# Shaping a nanobody against the ubiquitin-like domain of Dsk2

The starting design was a nanobody of 121 residues, modelled against the strands and neighbouring loops of its target, the ubiquitin-like domain of Dsk2 from Saccharomyces cerevisiae. Every structure and outcome here was computed, not measured.

The starting nanobody: EVQLLESGGGEVQPGGSLRLSCAASGFIEAFEAASWYRQAPGKQREWVSTILDDGSTVYAESVKGRFTISRDNAKNTLYLQMSSLRAEDTAVYYCAAREDDDGGPDDRQYWGQGTLVTVKP

The target: MSLNIHIKSGQDKWEVNVAPESTVLQFKEAINKANGIPVANQRLIYSGKILKDDQTVESYHIQDGHSVHLVKSQPK

Numbering runs sequentially along each chain, not by an antibody scheme.

At the centre, the nanobody's CDR2 residue L52 rested on target R43, I45, I50 and V71. Its framework joined in, with W47 covering target S47, G48 and H69, and Y37 hydrogen bonding to the S47 backbone. Around this core, the binder's acids met the target's bases: E32 and D100 paired with K52, D53 with R43, and E61 with K8.

Each round mutated the best design so far, which we will call the baseline.

## Round 1: R98Q, P105G, D106P and Q109I

With R98Q, P105G, D106P and Q109I, all in CDR3, the design was predicted to bind better, and it became the baseline. R98 and Q109 had only grazed the target, whereas Q98 lay against target I50 and I109 against target K49. Salt bridges appeared from binder E32 to target R43 and from binder D107 to target K52.

There was a price: G105 gave up the proline's backbone hydrogen bond to target K49 and its packing around target Y60, while P106 only brushed target Q55. Removing an arginine near a basic surface may have helped, but no single mutation could be credited.

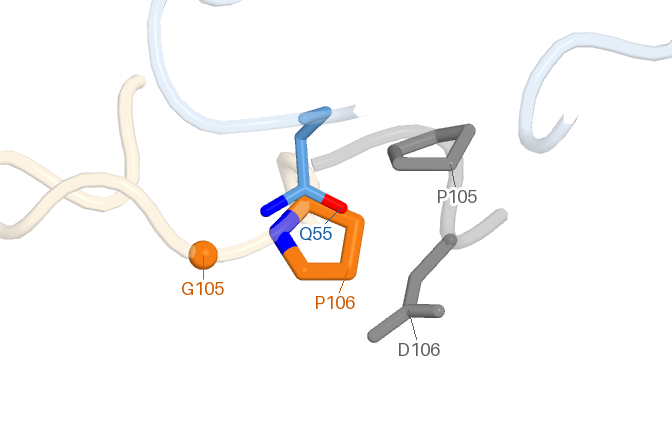
P105G and D106P near target Q55, with the old binder laid onto the new pose, old side chains in gray, new ones in orange and target residues in blue. The close-ups each come from a single predicted structure, whose polar contacts are dashed; the text goes by what most predictions agree on, which may be fewer bonds.

## Round 2: I28L

I28L, in CDR1, came out ahead in the prediction and was carried forward. Neither side chain made lasting contact with the target, although binder Q98 gained a hydrogen bond to the backbone of target G48. The effect may have been indirect, since local contacts did not explain it.

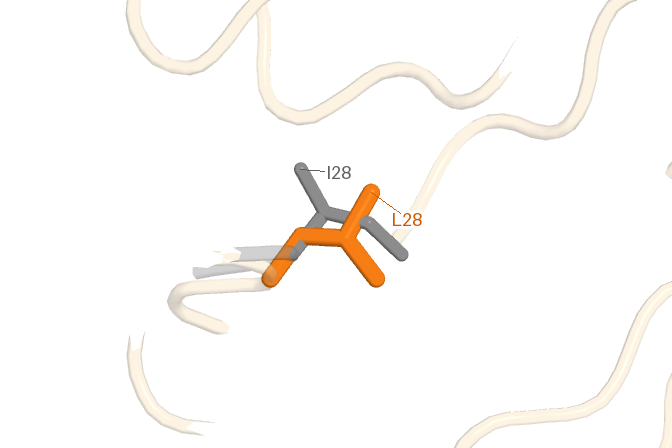
I28L, with no target residue near enough to be drawn.

## Round 3: E32R

E32R, in CDR1, was expected to give a weaker binder and was dropped. The glutamate had leaned on target I50 and paired with target K52. Arginine kept the packing, lost the salt bridge and brought a positive charge near target R43. Binder D100 also let go of K52. This basic corner seemed to prefer an acid.

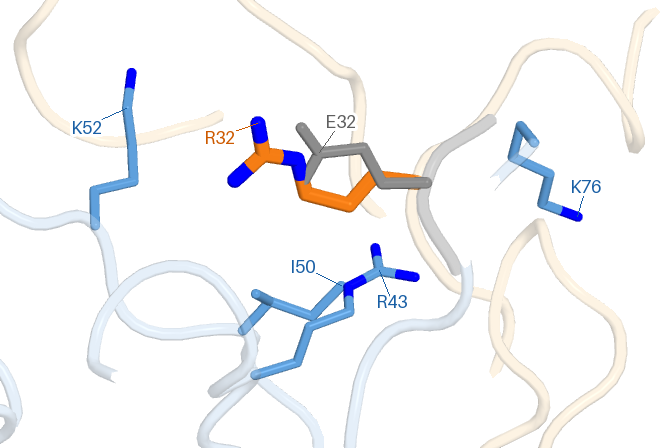
E32R among target R43, I50, K52 and K76.

## Round 4: T50M, G104Y, G105H and P106I

T50M, G104Y, G105H and P106I together left predicted binding about the same, so the baseline stayed. In CDR2, M50 reached target I45, G48 and I50, where threonine had only skimmed G48. But the mutated CDR3 positions held no stable contact, and the backbone hydrogen bond from binder G105 to target D54 disappeared, as did binder Y37's bond to target S47. Gains and losses plausibly cancelled.

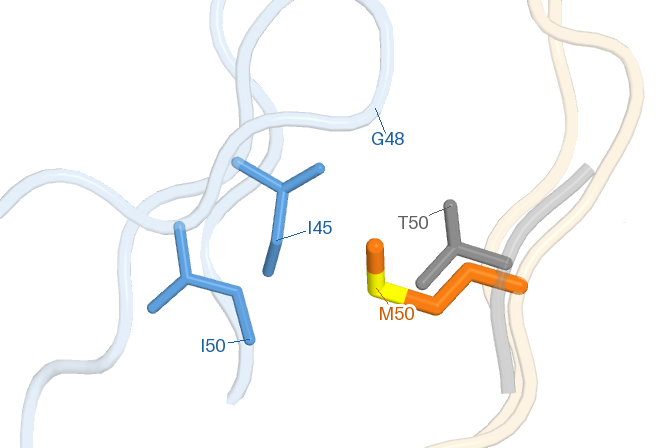
T50M beside target I45, G48 and I50.

## Round 5: E32W, A33M, D54E and G104N

The design carrying E32W, A33M, D54E and G104N was far less likely to bind, by the model, and was set aside. The enlarged CDR1 side chains found contacts, W32 with target R43 and I50, and M33 with target G48, K49 and I50, while E54 and N104 stayed peripheral. Yet position 32 lost its salt bridge, and the nanobody shifted, parting its Y37 from target S47 and its W47 from target H69. Added bulk may have pushed it out of place.

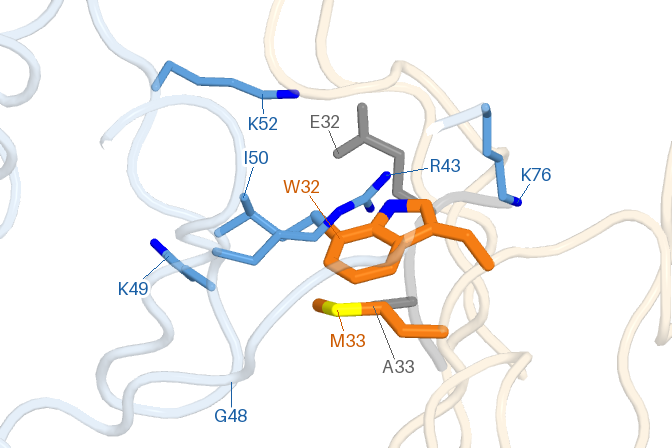
E32W and A33M with target R43, G48, K49, I50, K52 and K76.

## Round 6: E32Y

E32Y alone fell far behind in the prediction and was not kept. Tyrosine still sat on target I50 but could not form the salt bridge to target K52, and binder Q98 lost its bond to target G48. New polar contacts elsewhere did not compensate. As with arginine, packing without the negative charge appeared insufficient, though the contacts did not show why tyrosine fared so much worse.

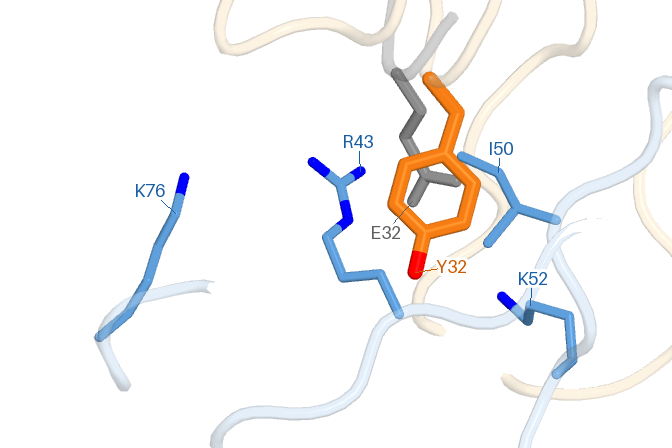
E32Y among target R43, I50, K52 and K76.

## Round 7: E32D, A33E, Y59A and I109A

Combining E32D, A33E, Y59A and I109A made predicted binding far worse, and the baseline held. The variant could not be placed reliably, so only the old contacts offered clues. Binder E32 and A33 had touched target I50, Y59 had bonded through its backbone to target H69, and I109 had covered target K49. A charge against I50 or the loss of packing could have hurt, but the cause remained open.

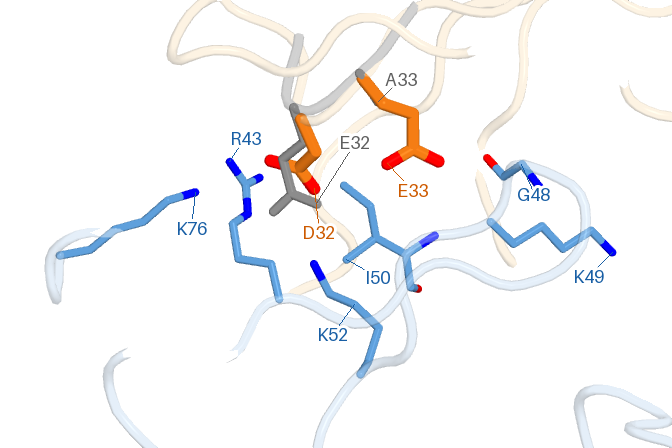
E32D and A33E, laid onto the earlier design's pose, with target R43, G48, K49, I50, K52 and K76.

## Round 8: D107N

D107N, in CDR3, was expected to make a stronger binder and joined the baseline. Aspartate had formed a salt bridge with target K52; asparagine stayed against that lysine and hydrogen bonded to it instead. Why might giving up a charge help? Binder E32 and D100 already paired with K52, so a neutral amide may have kept the contact with less crowding of negative charge.

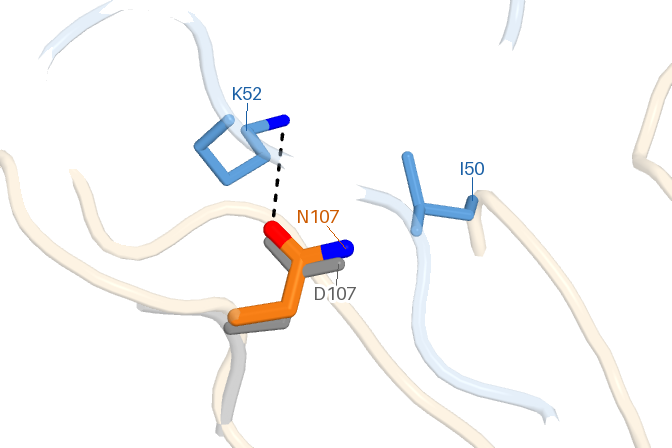
D107N beside target I50 and K52.

## Round 9: T50H, D54L, S56F and G105Y

T50H, D54L, S56F and G105Y put the design far behind in the prediction, and none was retained. Glancing CDR2 contacts became firmer: H50 met target I45 and G48, L54 met target Q74, and F56 met target V71. However, Y105 lost the glycine's backbone bond to target D54. The pose also moved, costing the same framework contacts as in round 5. Local packing had apparently come at the expense of the overall fit.

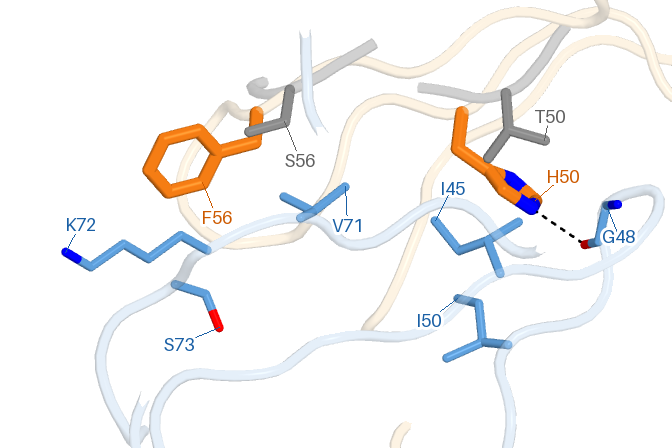
T50H and S56F with target I45, G48, I50, V71, K72 and S73.

## Round 10: T50S, D53G, S56N and G105H

With T50S, D53G, S56N and G105H, the nanobody was predicted to bind far worse, and the set was discarded. S50 still only skimmed target G48, and N56 settled onto target V71. But G53 could not pair with target R43, H105 lost the backbone bond to target D54, and binder N107 lost its hydrogen bond to target K52. These missing polar links were likely contributors, though their effects could not be separated.

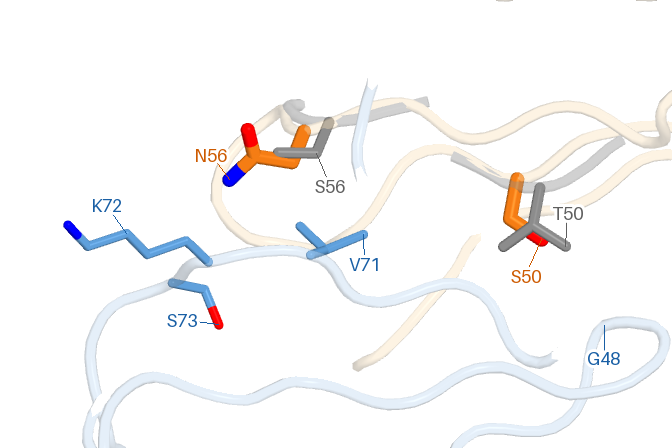
S56N and T50S with target G48, V71, K72 and S73.

## Round 11: T50P, D53I, D54I and P106S

By the model, T50P, D53I, D54I and P106S made binding far less likely, so the baseline was unchanged. No trustworthy arrangement of the complex emerged. The mutations removed the acid that had paired with target R43 and the proline that had rested on target Q55. Proline at binder position 50 might also have disturbed its strand, since it lacks a backbone hydrogen bond donor.

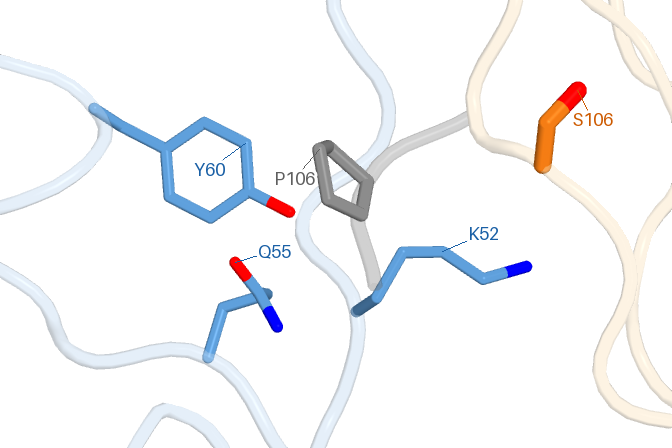
P106S, laid onto the earlier design's pose, with target K52, Q55 and Y60.

## Round 12: T50N

T50N came out roughly level in the prediction and was not adopted. Asparagine turned threonine's faint touch on target G48 into packing and a hydrogen bond to its backbone, and binder E32 gained a salt bridge to target R43. Meanwhile, binder A33 and L52 slipped off target I50. As in round 4, more contact here coincided with less nearby.

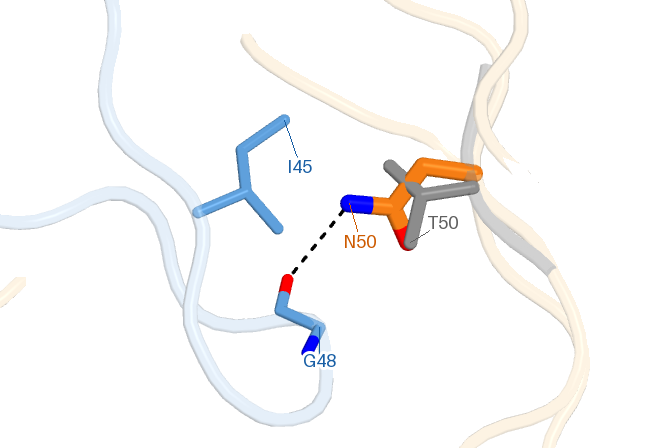
T50N beside target I45 and G48.

## Round 13: Q98D

Q98D was predicted to bind worse, and glutamine stayed. It had lain against target I50 and bonded to the backbones of target G48 and I50; the shorter aspartate kept only the I50 bond. Binder E32, D100 and N107 also lost their polar links to target K52, though N107 found other partners. Both shorter reach and an extra charge may have unsettled this network.

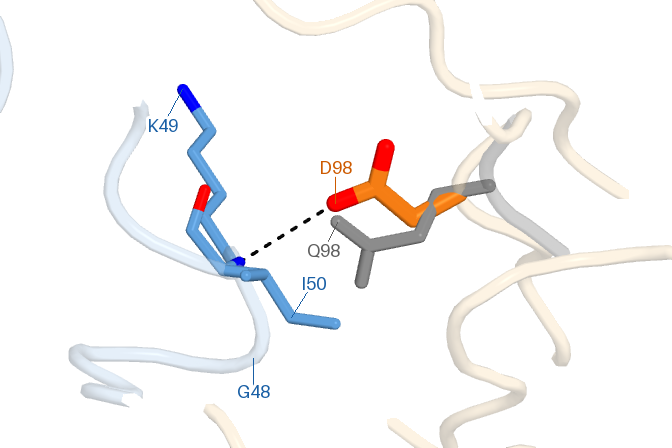
Q98D with target G48, K49 and I50.

## Round 14: G104S

G104S, in CDR3, came out behind in the prediction and was left out. Serine, like glycine, hardly reached target D54, so the differences lay elsewhere. Binder N107 traded its bond to target K52 for bonds to target I50 and Y60, while binder D100 lost its salt bridge and Q98 its bond to target G48. Glycine may have allowed a loop shape that serine disfavored.

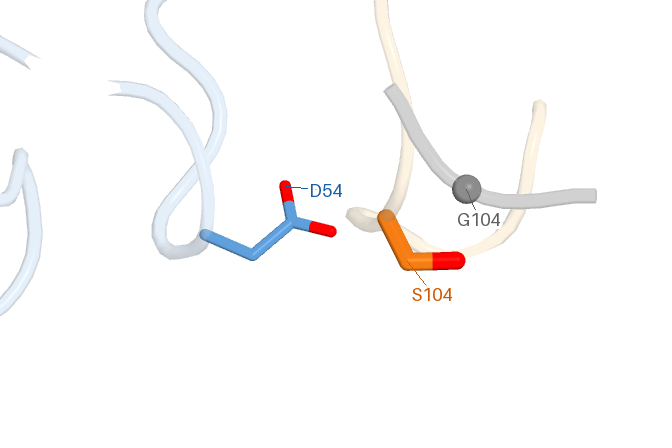
G104S near target D54.

## Round 15: P106L

The P106L variant was expected to be a weaker binder, so proline remained. In this baseline its ring rested on target Q55, whereas leucine found no consistent partner. Both neighbours lost hydrogen bonds, G105 to target D54 and N107 to target K52, suggesting that proline's rigidity had helped position them.

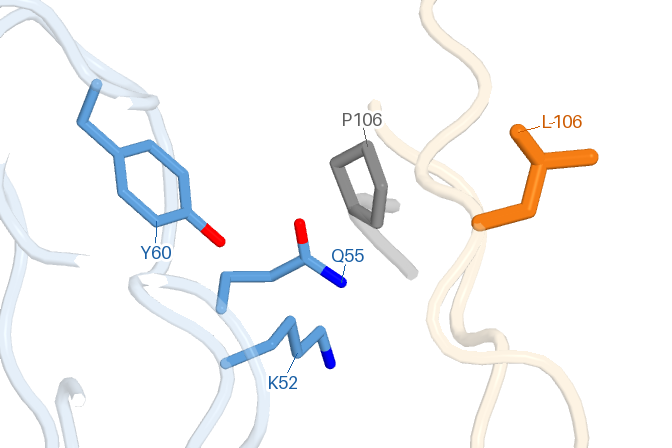
P106L with target K52, Q55 and Y60.

## Round 16: L52Y

L52Y, in CDR2, left the design far less likely to bind, by the model, and was rejected. Tyrosine kept leucine's contacts with target R43, I50 and V71 but lost I45. Binder Y37 and W47 picked up contacts, while binder E61 lost its salt bridge to target K8. A longer, flat ring with a polar tip probably suited this hydrophobic centre less well than a branched leucine.

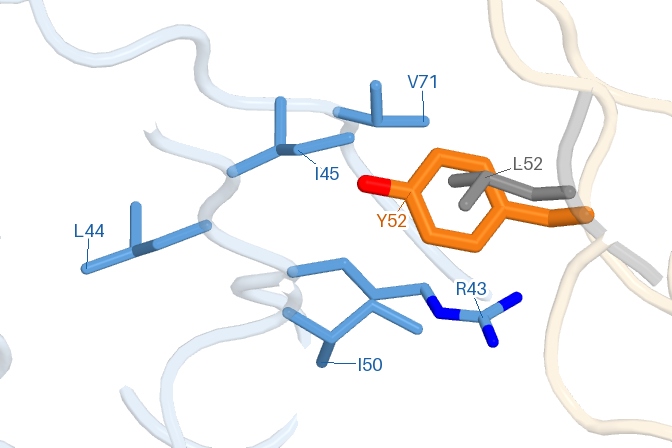
L52Y among target R43, L44, I45, I50 and V71.

## Round 17: I109Y

I109Y made little difference to predicted binding, and isoleucine was retained. Both side chains lay against target K49. Either an aliphatic or an aromatic surface could apparently serve there, perhaps by covering the hydrocarbon stem of the lysine.

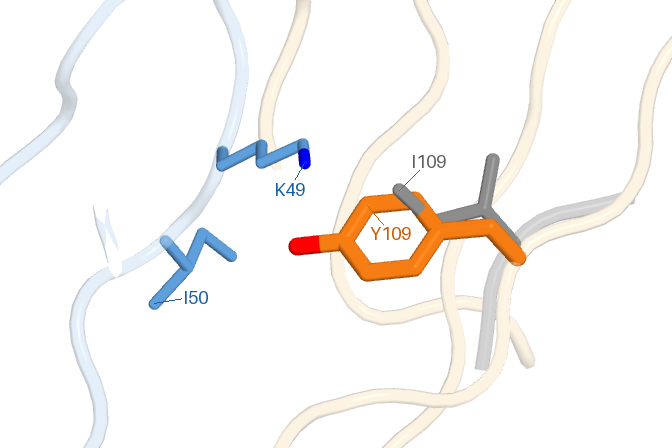
I109Y beside target K49 and I50.

## What this target wants from a binder

The best design was the one from round 8, carrying I28L, R98Q, P105G, D106P, D107N and Q109I. It was predicted to bind far better than the start, with a confidently modelled interface.

Its sequence: EVQLLESGGGEVQPGGSLRLSCAASGFLEAFEAASWYRQAPGKQREWVSTILDDGSTVYAESVKGRFTISRDNAKNTLYLQMSSLRAEDTAVYYCAAQEDDDGGGPNRIYWGQGTLVTVKP

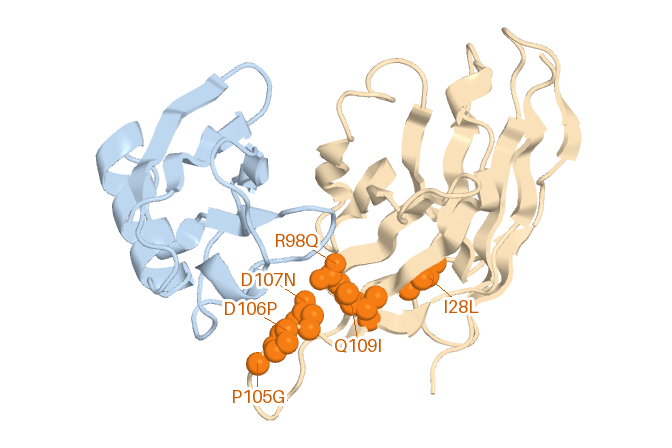
The whole final complex, with the target in pale blue, the binder in pale orange and side chains that differ from the start as orange spheres.

The predictions favored a compact core: binder L52 on the patch around target I45, I50 and V71, with framework Y37 and W47 seated at target S47. Around it they favored acids facing the target's bases, with the clearest evidence for E32 at target K52. Binder D53, E61 and D100 made similar pairs but were never mutated alone.

In CDR3, they favored neutral amides, Q98 reaching the target backbone and N107 meeting target K52, along with G104 and P106, which probably shaped the loop. Binder position 109 accepted isoleucine or tyrosine, and position 28 preferred leucine for no evident reason.

They argued against tyrosine at binder position 52, a basic or aromatic residue at 32, and aspartate at 98 or 107. Extra contact at binder position 50 brought no net gain. Above all, the predictions favored keeping the core seated and the polar network around target K52 intact.